# Reading a nanobody interface with an acyl carrier protein

Target, an acyl carrier protein from Acidobacteriota: MSESVSPEVLTRVLRTLAETQKLPFEQVTPEATFEQLNIDSLDGINILFALENEFDINIPDESARLVRNVRQLAEGVQKLINEKPAPAA

Starting nanobody: QVQLVESGGGLVQAGGSLRLSCAASGNLSAYLDYGWYRQTPGSQRELVATIFIDRNTGAGNTNYVDSVKGRFTISGDNAKNTVYLQMSSLKPEDTAVYYCNLLDFDAETEKYYSYWGQGTQVTVSS

Predicted structure:
């Protein structure tokens, strides 16, 4: 297992993916693969843009290429959130 | 089992205000992500606002879509297991059926449960 994912990040990733792909929430489980959800490369690009907006992060293309399921996507988002500098006061 | 009951919809003149409520009952987990959605006939359901509540800490992080920022406020009352959508400066384009969604995360089993209310109609006349 890579980085631990908070319940908040996992939940918000699930909602964002379901919203972007117009999928019922019951199909979008942490273990669901992008293949099982019929997410192609263009869909993947749209999901990444939605996640960047949801979490105010930048997701490098190379970081995203090896992600195959929802949990791995959420783990990547959590890592990027943890690397984000604190907002200036 | 969790049930969601929306209330507070109705008919209001443009520029007016309404407060929607979503009361949750049943066996709720510690981590609750509520979303208000709206839908007009012939369109897909649209997310409006979310609030993620950690019942252990009382934290409640909110997000809004651009079209309602500054006009709508989502909030929670943990003692009542209820979330609210305060809608102000209402416009005719806000007319829709509003639905409450809950994503209930059980951290011990790592399972998500999704629940929807029946919806409440909001009609904004010009």

The site centred on the target's helical residues Pro7, Glu8, Leu10, Thr11, Leu14, Arg15 and Glu19, together with Phe25, Glu31, Glu54 and Arg71. Nanobody residues are numbered sequentially rather than by an antibody scheme.

All structures and binding changes came from a computer model's assessment of each variant, and none was measured. Each step made replacements in the template, the best nanobody so far.

## Step 1: positions 101 and 114

With tyrosine in place of Asn101 and lysine in place of Ser114, both in CDR3, the modelled variant seemed a far weaker binder. Asn101 had hydrogen-bonded to target Arg15, and Ser114 had rested against Phe25. The variant could not be placed reliably, so crowding by the larger side chains was only a possibility.

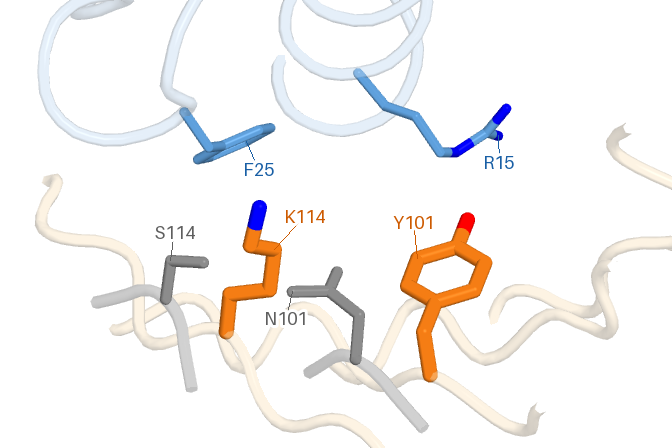
Tyr101 and Lys114 near target Arg15 and Phe25, with old side chains gray, new ones orange and target residues blue. Throughout, dashed lines are the polar contacts of just the one model drawn; a bond that most other predictions lack is treated as absent in the text.

## Step 2: positions 33 and 112

Tyrosine in place of Asp33 and lysine in place of Tyr112 greatly reduced predicted binding. Asp33, in CDR1, had formed a salt bridge with target Arg15, while Tyr112, in CDR3, had covered Leu10, Thr11 and Leu14. No trustworthy complex emerged. Removing the acid or bringing charge to a largely nonpolar patch could each have been costly.

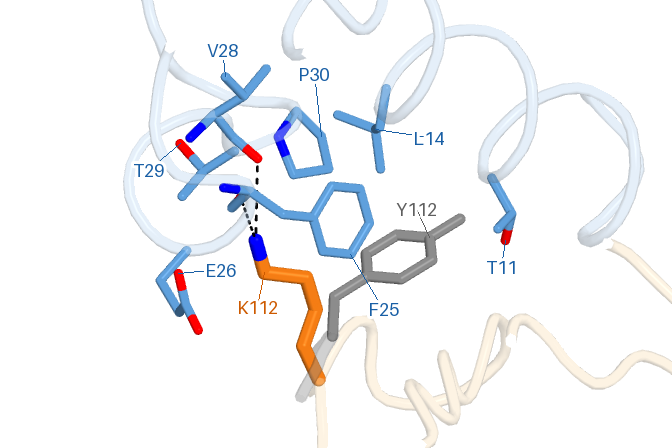
Lysine in place of Tyr112, with target Thr11, Leu14, Phe25 and Pro30.

## Step 3: positions 52 and 105

When serine in place of Phe52 and leucine in place of Phe105 were introduced, predicted binding declined. In CDR2, Phe52 had spanned target Pro7, Glu8 and Thr11, whereas serine reached Glu8 and Arg12. In CDR3, Leu105 kept Pro7 but traded Leu10 for Thr11, and Tyr112 lost a hydrogen bond to Thr11. The smaller side chains probably covered the helix less well.

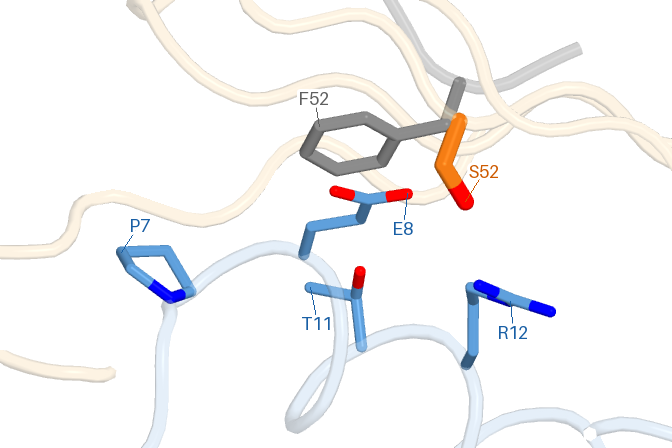
Serine in place of Phe52, with target Pro7, Glu8, Thr11 and Arg12.

## Step 4: positions 35 and 114

Tyrosine in place of Gly35 and valine in place of Ser114 were predicted to make the nanobody far less potent. Gly35, in CDR1, had only grazed target Arg15, perhaps leaving space that a ring would obstruct. Valine also removed the hydroxyl beside Phe25. The variant's placement was too uncertain to test either idea.

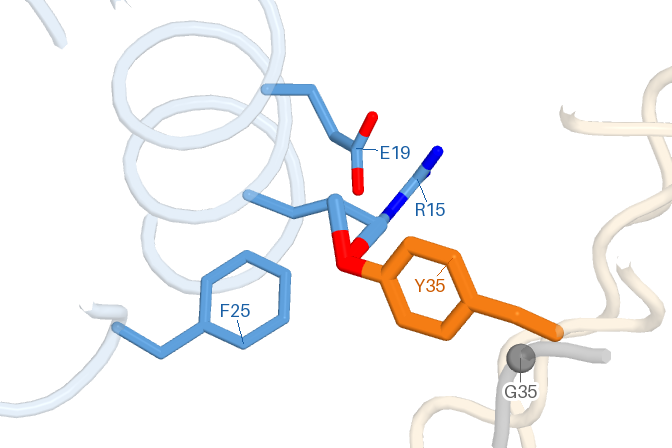
Tyrosine in place of Gly35, with target Arg15, Glu19 and Phe25.

## Step 5: positions 52 and 103

The variant with leucine in place of Phe52 and phenylalanine in place of Leu103 was expected to associate far less readily. Leu103, in CDR3, had nestled among target Thr11, Arg15 and Phe25. No dependable structure resulted, but since both positions stayed hydrophobic, shape probably mattered.

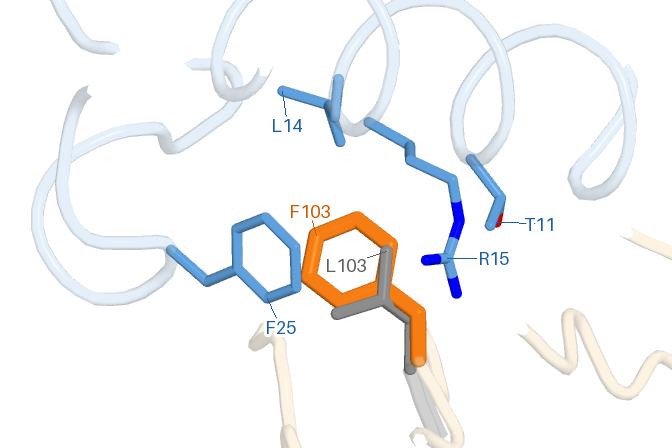
Phenylalanine in place of Leu103, with target Thr11, Leu14, Arg15 and Phe25.

## Step 6: positions 33 and 112

With glutamate in place of Asp33 and methionine in place of Tyr112, the modelled variant seemed a stronger binder. Glu33 kept the salt bridge to target Arg15 but lost the backbone hydrogen bond and the Thr11 contact. Met112 gave up tyrosine's hydrogen bonds and lay against Leu14 and Phe25, nonpolar partners suited to its flexible chain. Nanobody Glu110 gained Pro30, while Tyr37, Leu47 and Thr50 lost contacts around Arg15 and Glu19. This variant became the template.

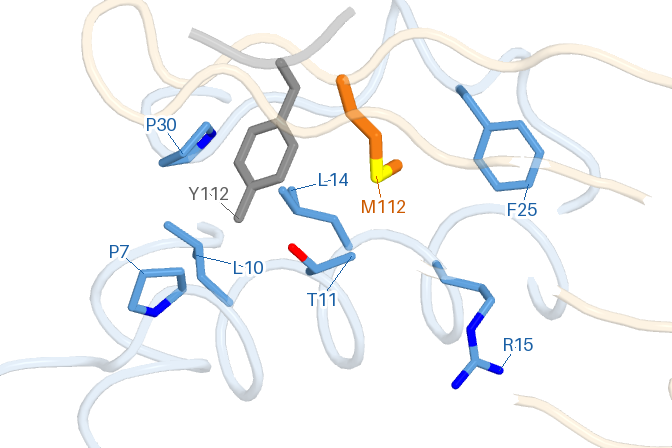
Methionine in place of Tyr112, with target Leu10, Thr11, Leu14 and Phe25.

## Step 7: positions 52 and 110

Isoleucine in place of Phe52 and serine in place of Glu110 sharply reduced predicted binding. Glu110, in CDR3, had made a salt bridge with target Arg71, despite lying near the like-charged Glu31. The model found no convincing arrangement, and losing either that bridge or the ring at 52 might explain the result.

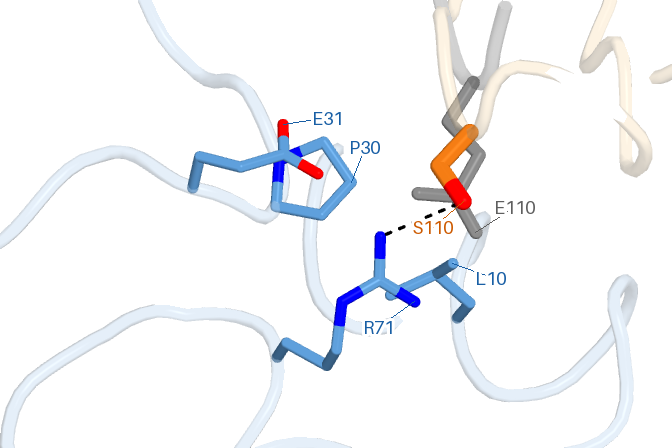
Serine in place of Glu110, with target Pro30, Glu31 and Arg71.

## Step 8: positions 52 and 103

When tyrosine in place of Phe52 and serine in place of Leu103 were introduced, predicted binding fell steeply. The variant's position was unresolved. Serine would offer little of the nonpolar surface that leucine had presented to target Arg15 and Phe25, although tyrosine's added hydroxyl could also have interfered.

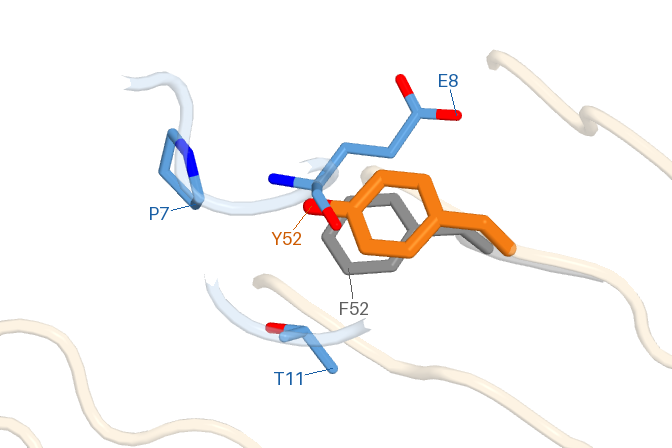
Tyrosine in place of Phe52, with target Pro7, Glu8 and Thr11.

## Step 9: positions 33 and 114

Alanine in place of Glu33 and asparagine in place of Ser114 were predicted to leave the nanobody much less potent. Ala33 touched target Thr11 and made a backbone hydrogen bond to Arg15, but the salt bridge was gone, a plausible cause. Asn114 still met Phe25, while Met112 lost that contact and Glu110 lost Pro30.

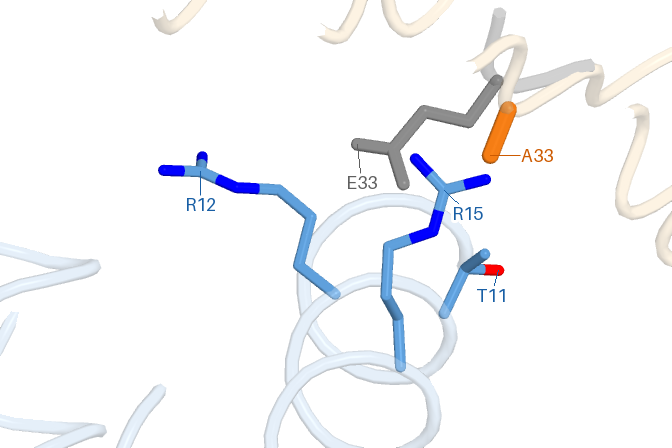
Alanine in place of Glu33, with target Thr11, Arg12 and Arg15.

## Step 10: positions 31 and 105

The variant with histidine in place of Tyr31 and leucine in place of Phe105 was expected to associate about as readily as the template. His31, in CDR1, still met target Pro7, and Leu105 preserved the contacts with Pro7 and Leu10. This tolerance suggested that Ser52 had been the greater problem in step 3. Neither replacement was kept.

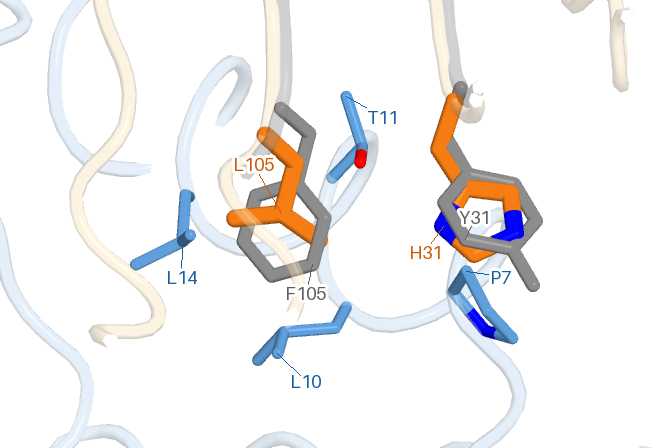
His31 and Leu105, with target Pro7, Leu10, Thr11 and Leu14.

## Step 11: positions 33 and 105

With aspartate in place of Glu33 and methionine in place of Phe105, the modelled variant seemed a stronger binder. Asp33 kept the salt bridge and recovered its Thr11 contact and backbone hydrogen bond to target Arg15. The contacts of nanobody Tyr37, Leu47 and Thr50 returned too, suggesting that the shorter acid fitted more snugly. Met105 lay against Leu10 and Thr11 instead of Pro7 and Leu10. Although Met112 lost Phe25 and Glu110 lost Pro30, the pair was carried forward as the template.

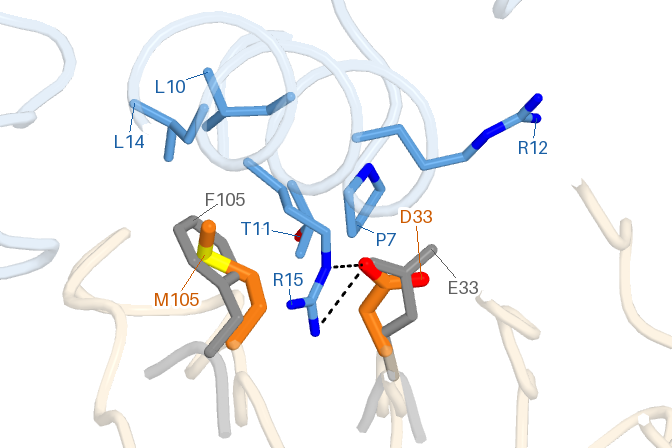
Asp33 and Met105, with target Pro7, Leu10, Thr11 and Arg15.

## Step 12: positions 101 and 103

Phenylalanine in place of Asn101 and proline in place of Leu103 greatly reduced predicted binding. No reliable complex was obtained. Phenylalanine could not supply asparagine's hydrogen bond to target Arg15, and proline may have distorted CDR3 while removing leucine's reach.

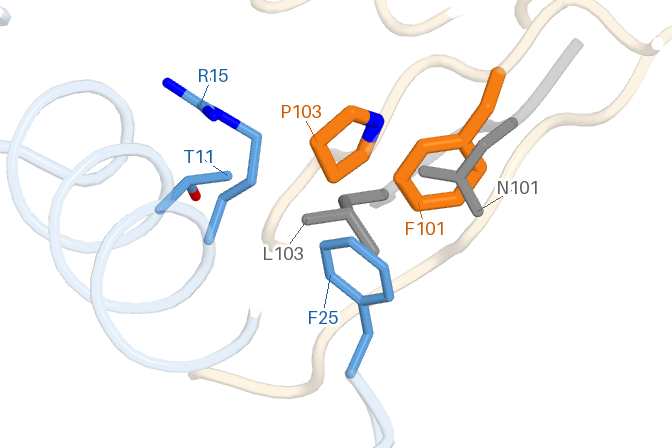
Phe101 and Pro103, with target Thr11, Arg15 and Phe25.

## Step 13: positions 110 and 114

When aspartate in place of Glu110 and glutamate in place of Ser114 were introduced, predicted binding dropped sharply. Asp110 retained target Leu10 and the Arg71 salt bridge while escaping Glu31, and Glu114 still touched Phe25. The contacts did not explain the loss, though a charge beside that ring may have been unfavorable.

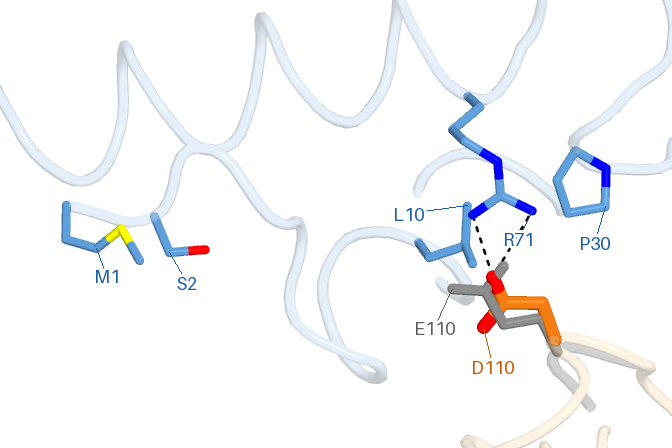
Aspartate in place of Glu110, with target Leu10, Pro30 and Arg71.

## Step 14: positions 103 and 105

Alanine in place of Leu103 and aspartate in place of Met105 were predicted to make the nanobody far less potent. Its placement was uncertain, but both replacements removed hydrophobic bulk around target Thr11, and aspartate would have brought charge toward Leu10.

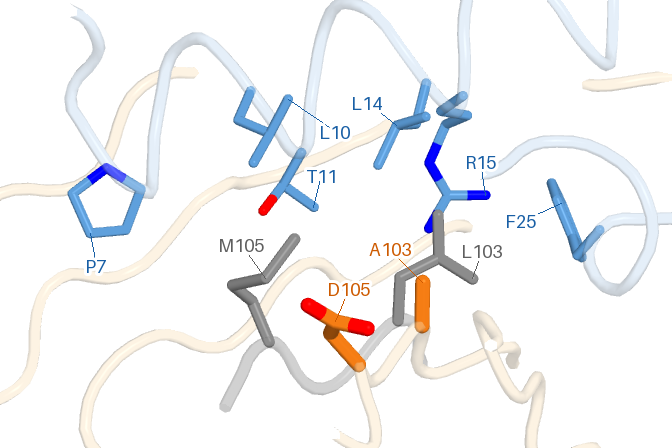
Ala103 and Asp105 laid onto the template's pose, with target Leu10, Thr11, Arg15 and Phe25.

## Step 15: positions 33 and 103

The variant with serine in place of Asp33 and isoleucine in place of Leu103 was expected to associate much less readily. Ser33 hydrogen-bonded to target Arg15 but could not pair with its charge. Ile103 kept Arg15 and Phe25, yet both positions lost Thr11. New contacts from nanobody Asn61, Met105 and Met112 apparently did not compensate.

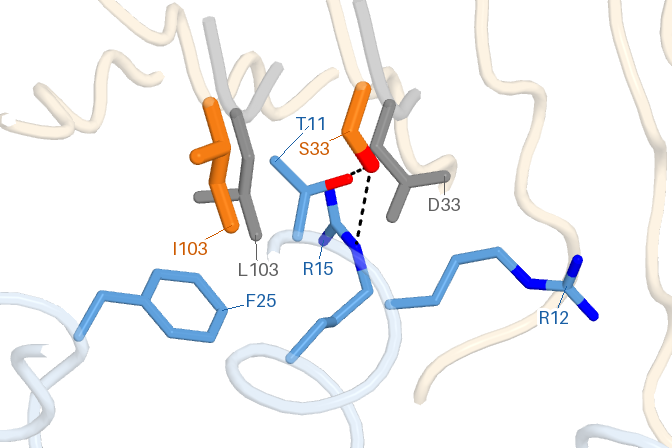
Ser33 and Ile103, with target Thr11, Arg15 and Phe25.

## Step 16: positions 101 and 114

With tryptophan in place of Asn101 and tyrosine in place of Ser114, the modelled variant seemed a far weaker binder. It had no credible bound structure. As in step 1, large side chains may have overfilled the space beside target Arg15 and Phe25.

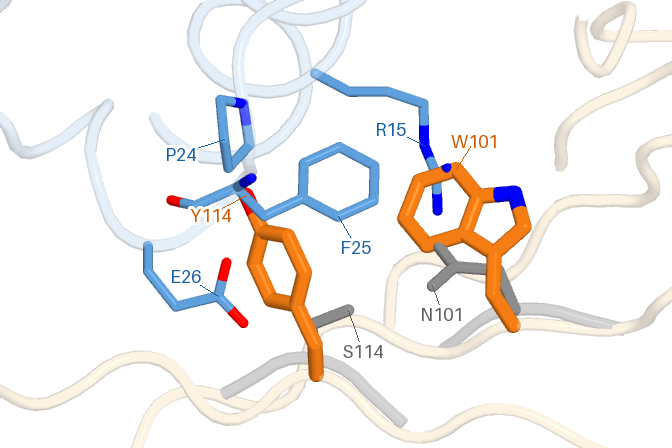
Trp101 and Tyr114 laid onto the template's pose, with target Arg15, Pro24, Phe25 and Glu26.

## Step 17: positions 52 and 101

Tyrosine in place of Phe52 and lysine in place of Asn101 strongly reduced predicted binding. Tyr52 kept target Glu8 and Thr11 and added a hydrogen bond to the Glu8 backbone. Lys101 met Phe25 instead of bonding to Arg15, and nanobody Asp33 and Tyr37 also lost hydrogen bonds to that arginine. A nearby positive charge may have unsettled the network.

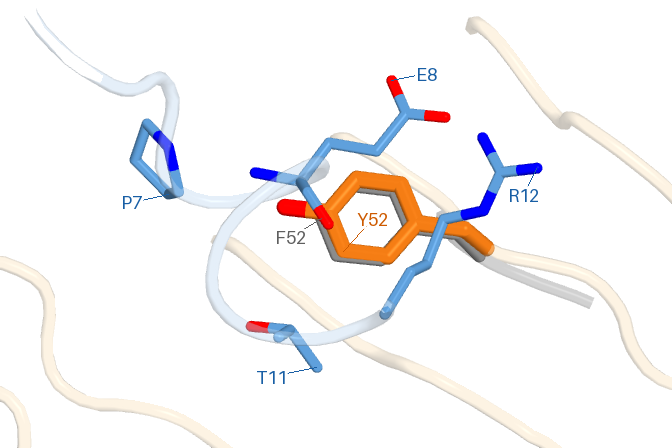
Tyrosine in place of Phe52, with target Pro7, Glu8, Thr11 and Arg12.

## Step 18: positions 52 and 101

When leucine in place of Phe52 and aspartate in place of Asn101 were introduced, predicted binding declined steeply. Aspartate might have been expected to suit target Arg15, but the complex could not be modelled with confidence. Its effect could not be separated from losing the ring against Glu8 and Thr11.

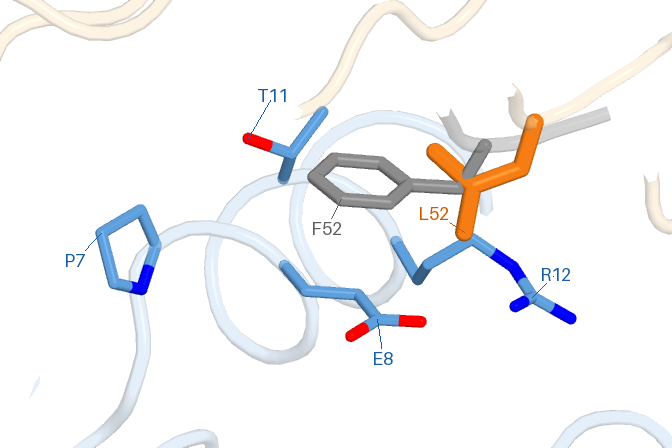
Leucine in place of Phe52, with target Pro7, Glu8, Thr11 and Arg12.

## Step 19: positions 33 and 34

Tyrosine in place of Asp33 and glycine in place of Tyr34 were predicted to render the nanobody far less potent. The binding arrangement remained unclear. Tyr33 again removed the acid facing target Arg15. Tyr34 had only brushed that arginine, though glycine may have loosened CDR1.

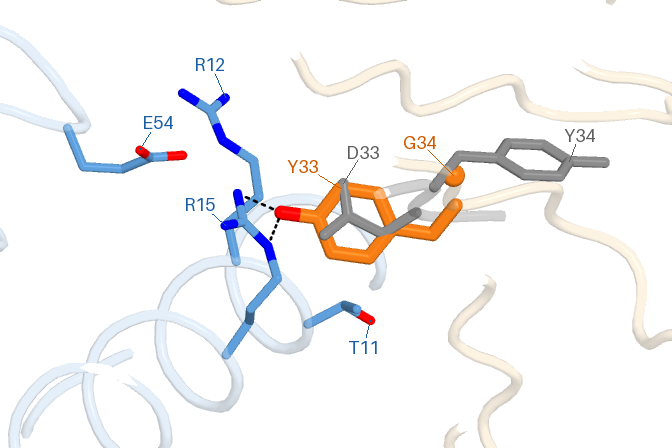
Tyr33 and Gly34, with target Thr11, Arg12, Arg15 and Glu54.

## What this target wants

The best design was the template from step 11: QVQLVESGGGLVQAGGSLRLSCAASGNLSAYLDYGWYRQTPGSQRELVATIFIDRNTGAGNTNYVDSVKGRFTISGDNAKNTVYLQMSSLKPEDTAVYYCNLLDMDAETEKMYSYWGQGTQVTVSS

It differed from the start only by Met105 and Met112. Its interface was modelled confidently, and its predicted binding was far better.

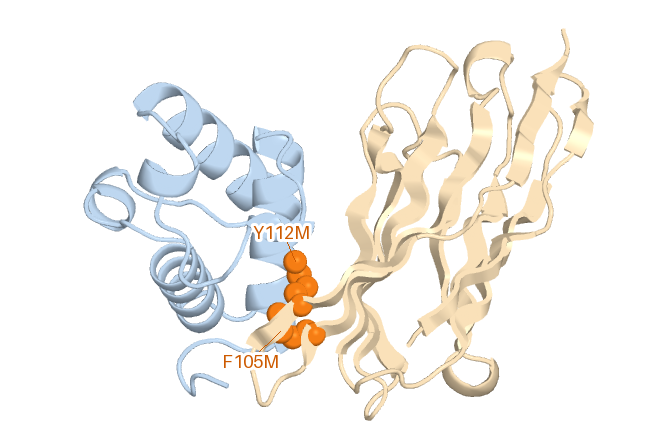
The final complex, with the target pale blue, the nanobody pale orange and the changed side chains as orange spheres.

The predictions favored an acid at nanobody position 33 to pair with target Arg15, with Asn101 and framework Tyr37 supplying hydrogen bonds to the same arginine. Along the helix, they favored Phe52 against target Glu8 and Thr11, Leu103 among Thr11, Arg15 and Phe25, and flexible, nonpolar methionines at 105 and 112 against Leu10, Thr11 and Leu14. At the edges, the best design retained Glu110 opposite target Arg71 and a small serine at 114 beside Phe25.

The predictions argued against neutralizing position 33, adding bulk at 35, 101 or 114, putting charge at 105 or 112, and replacing Phe52 or Leu103, even conservatively. Because every step changed two residues, these preferences for individual positions remained inferences.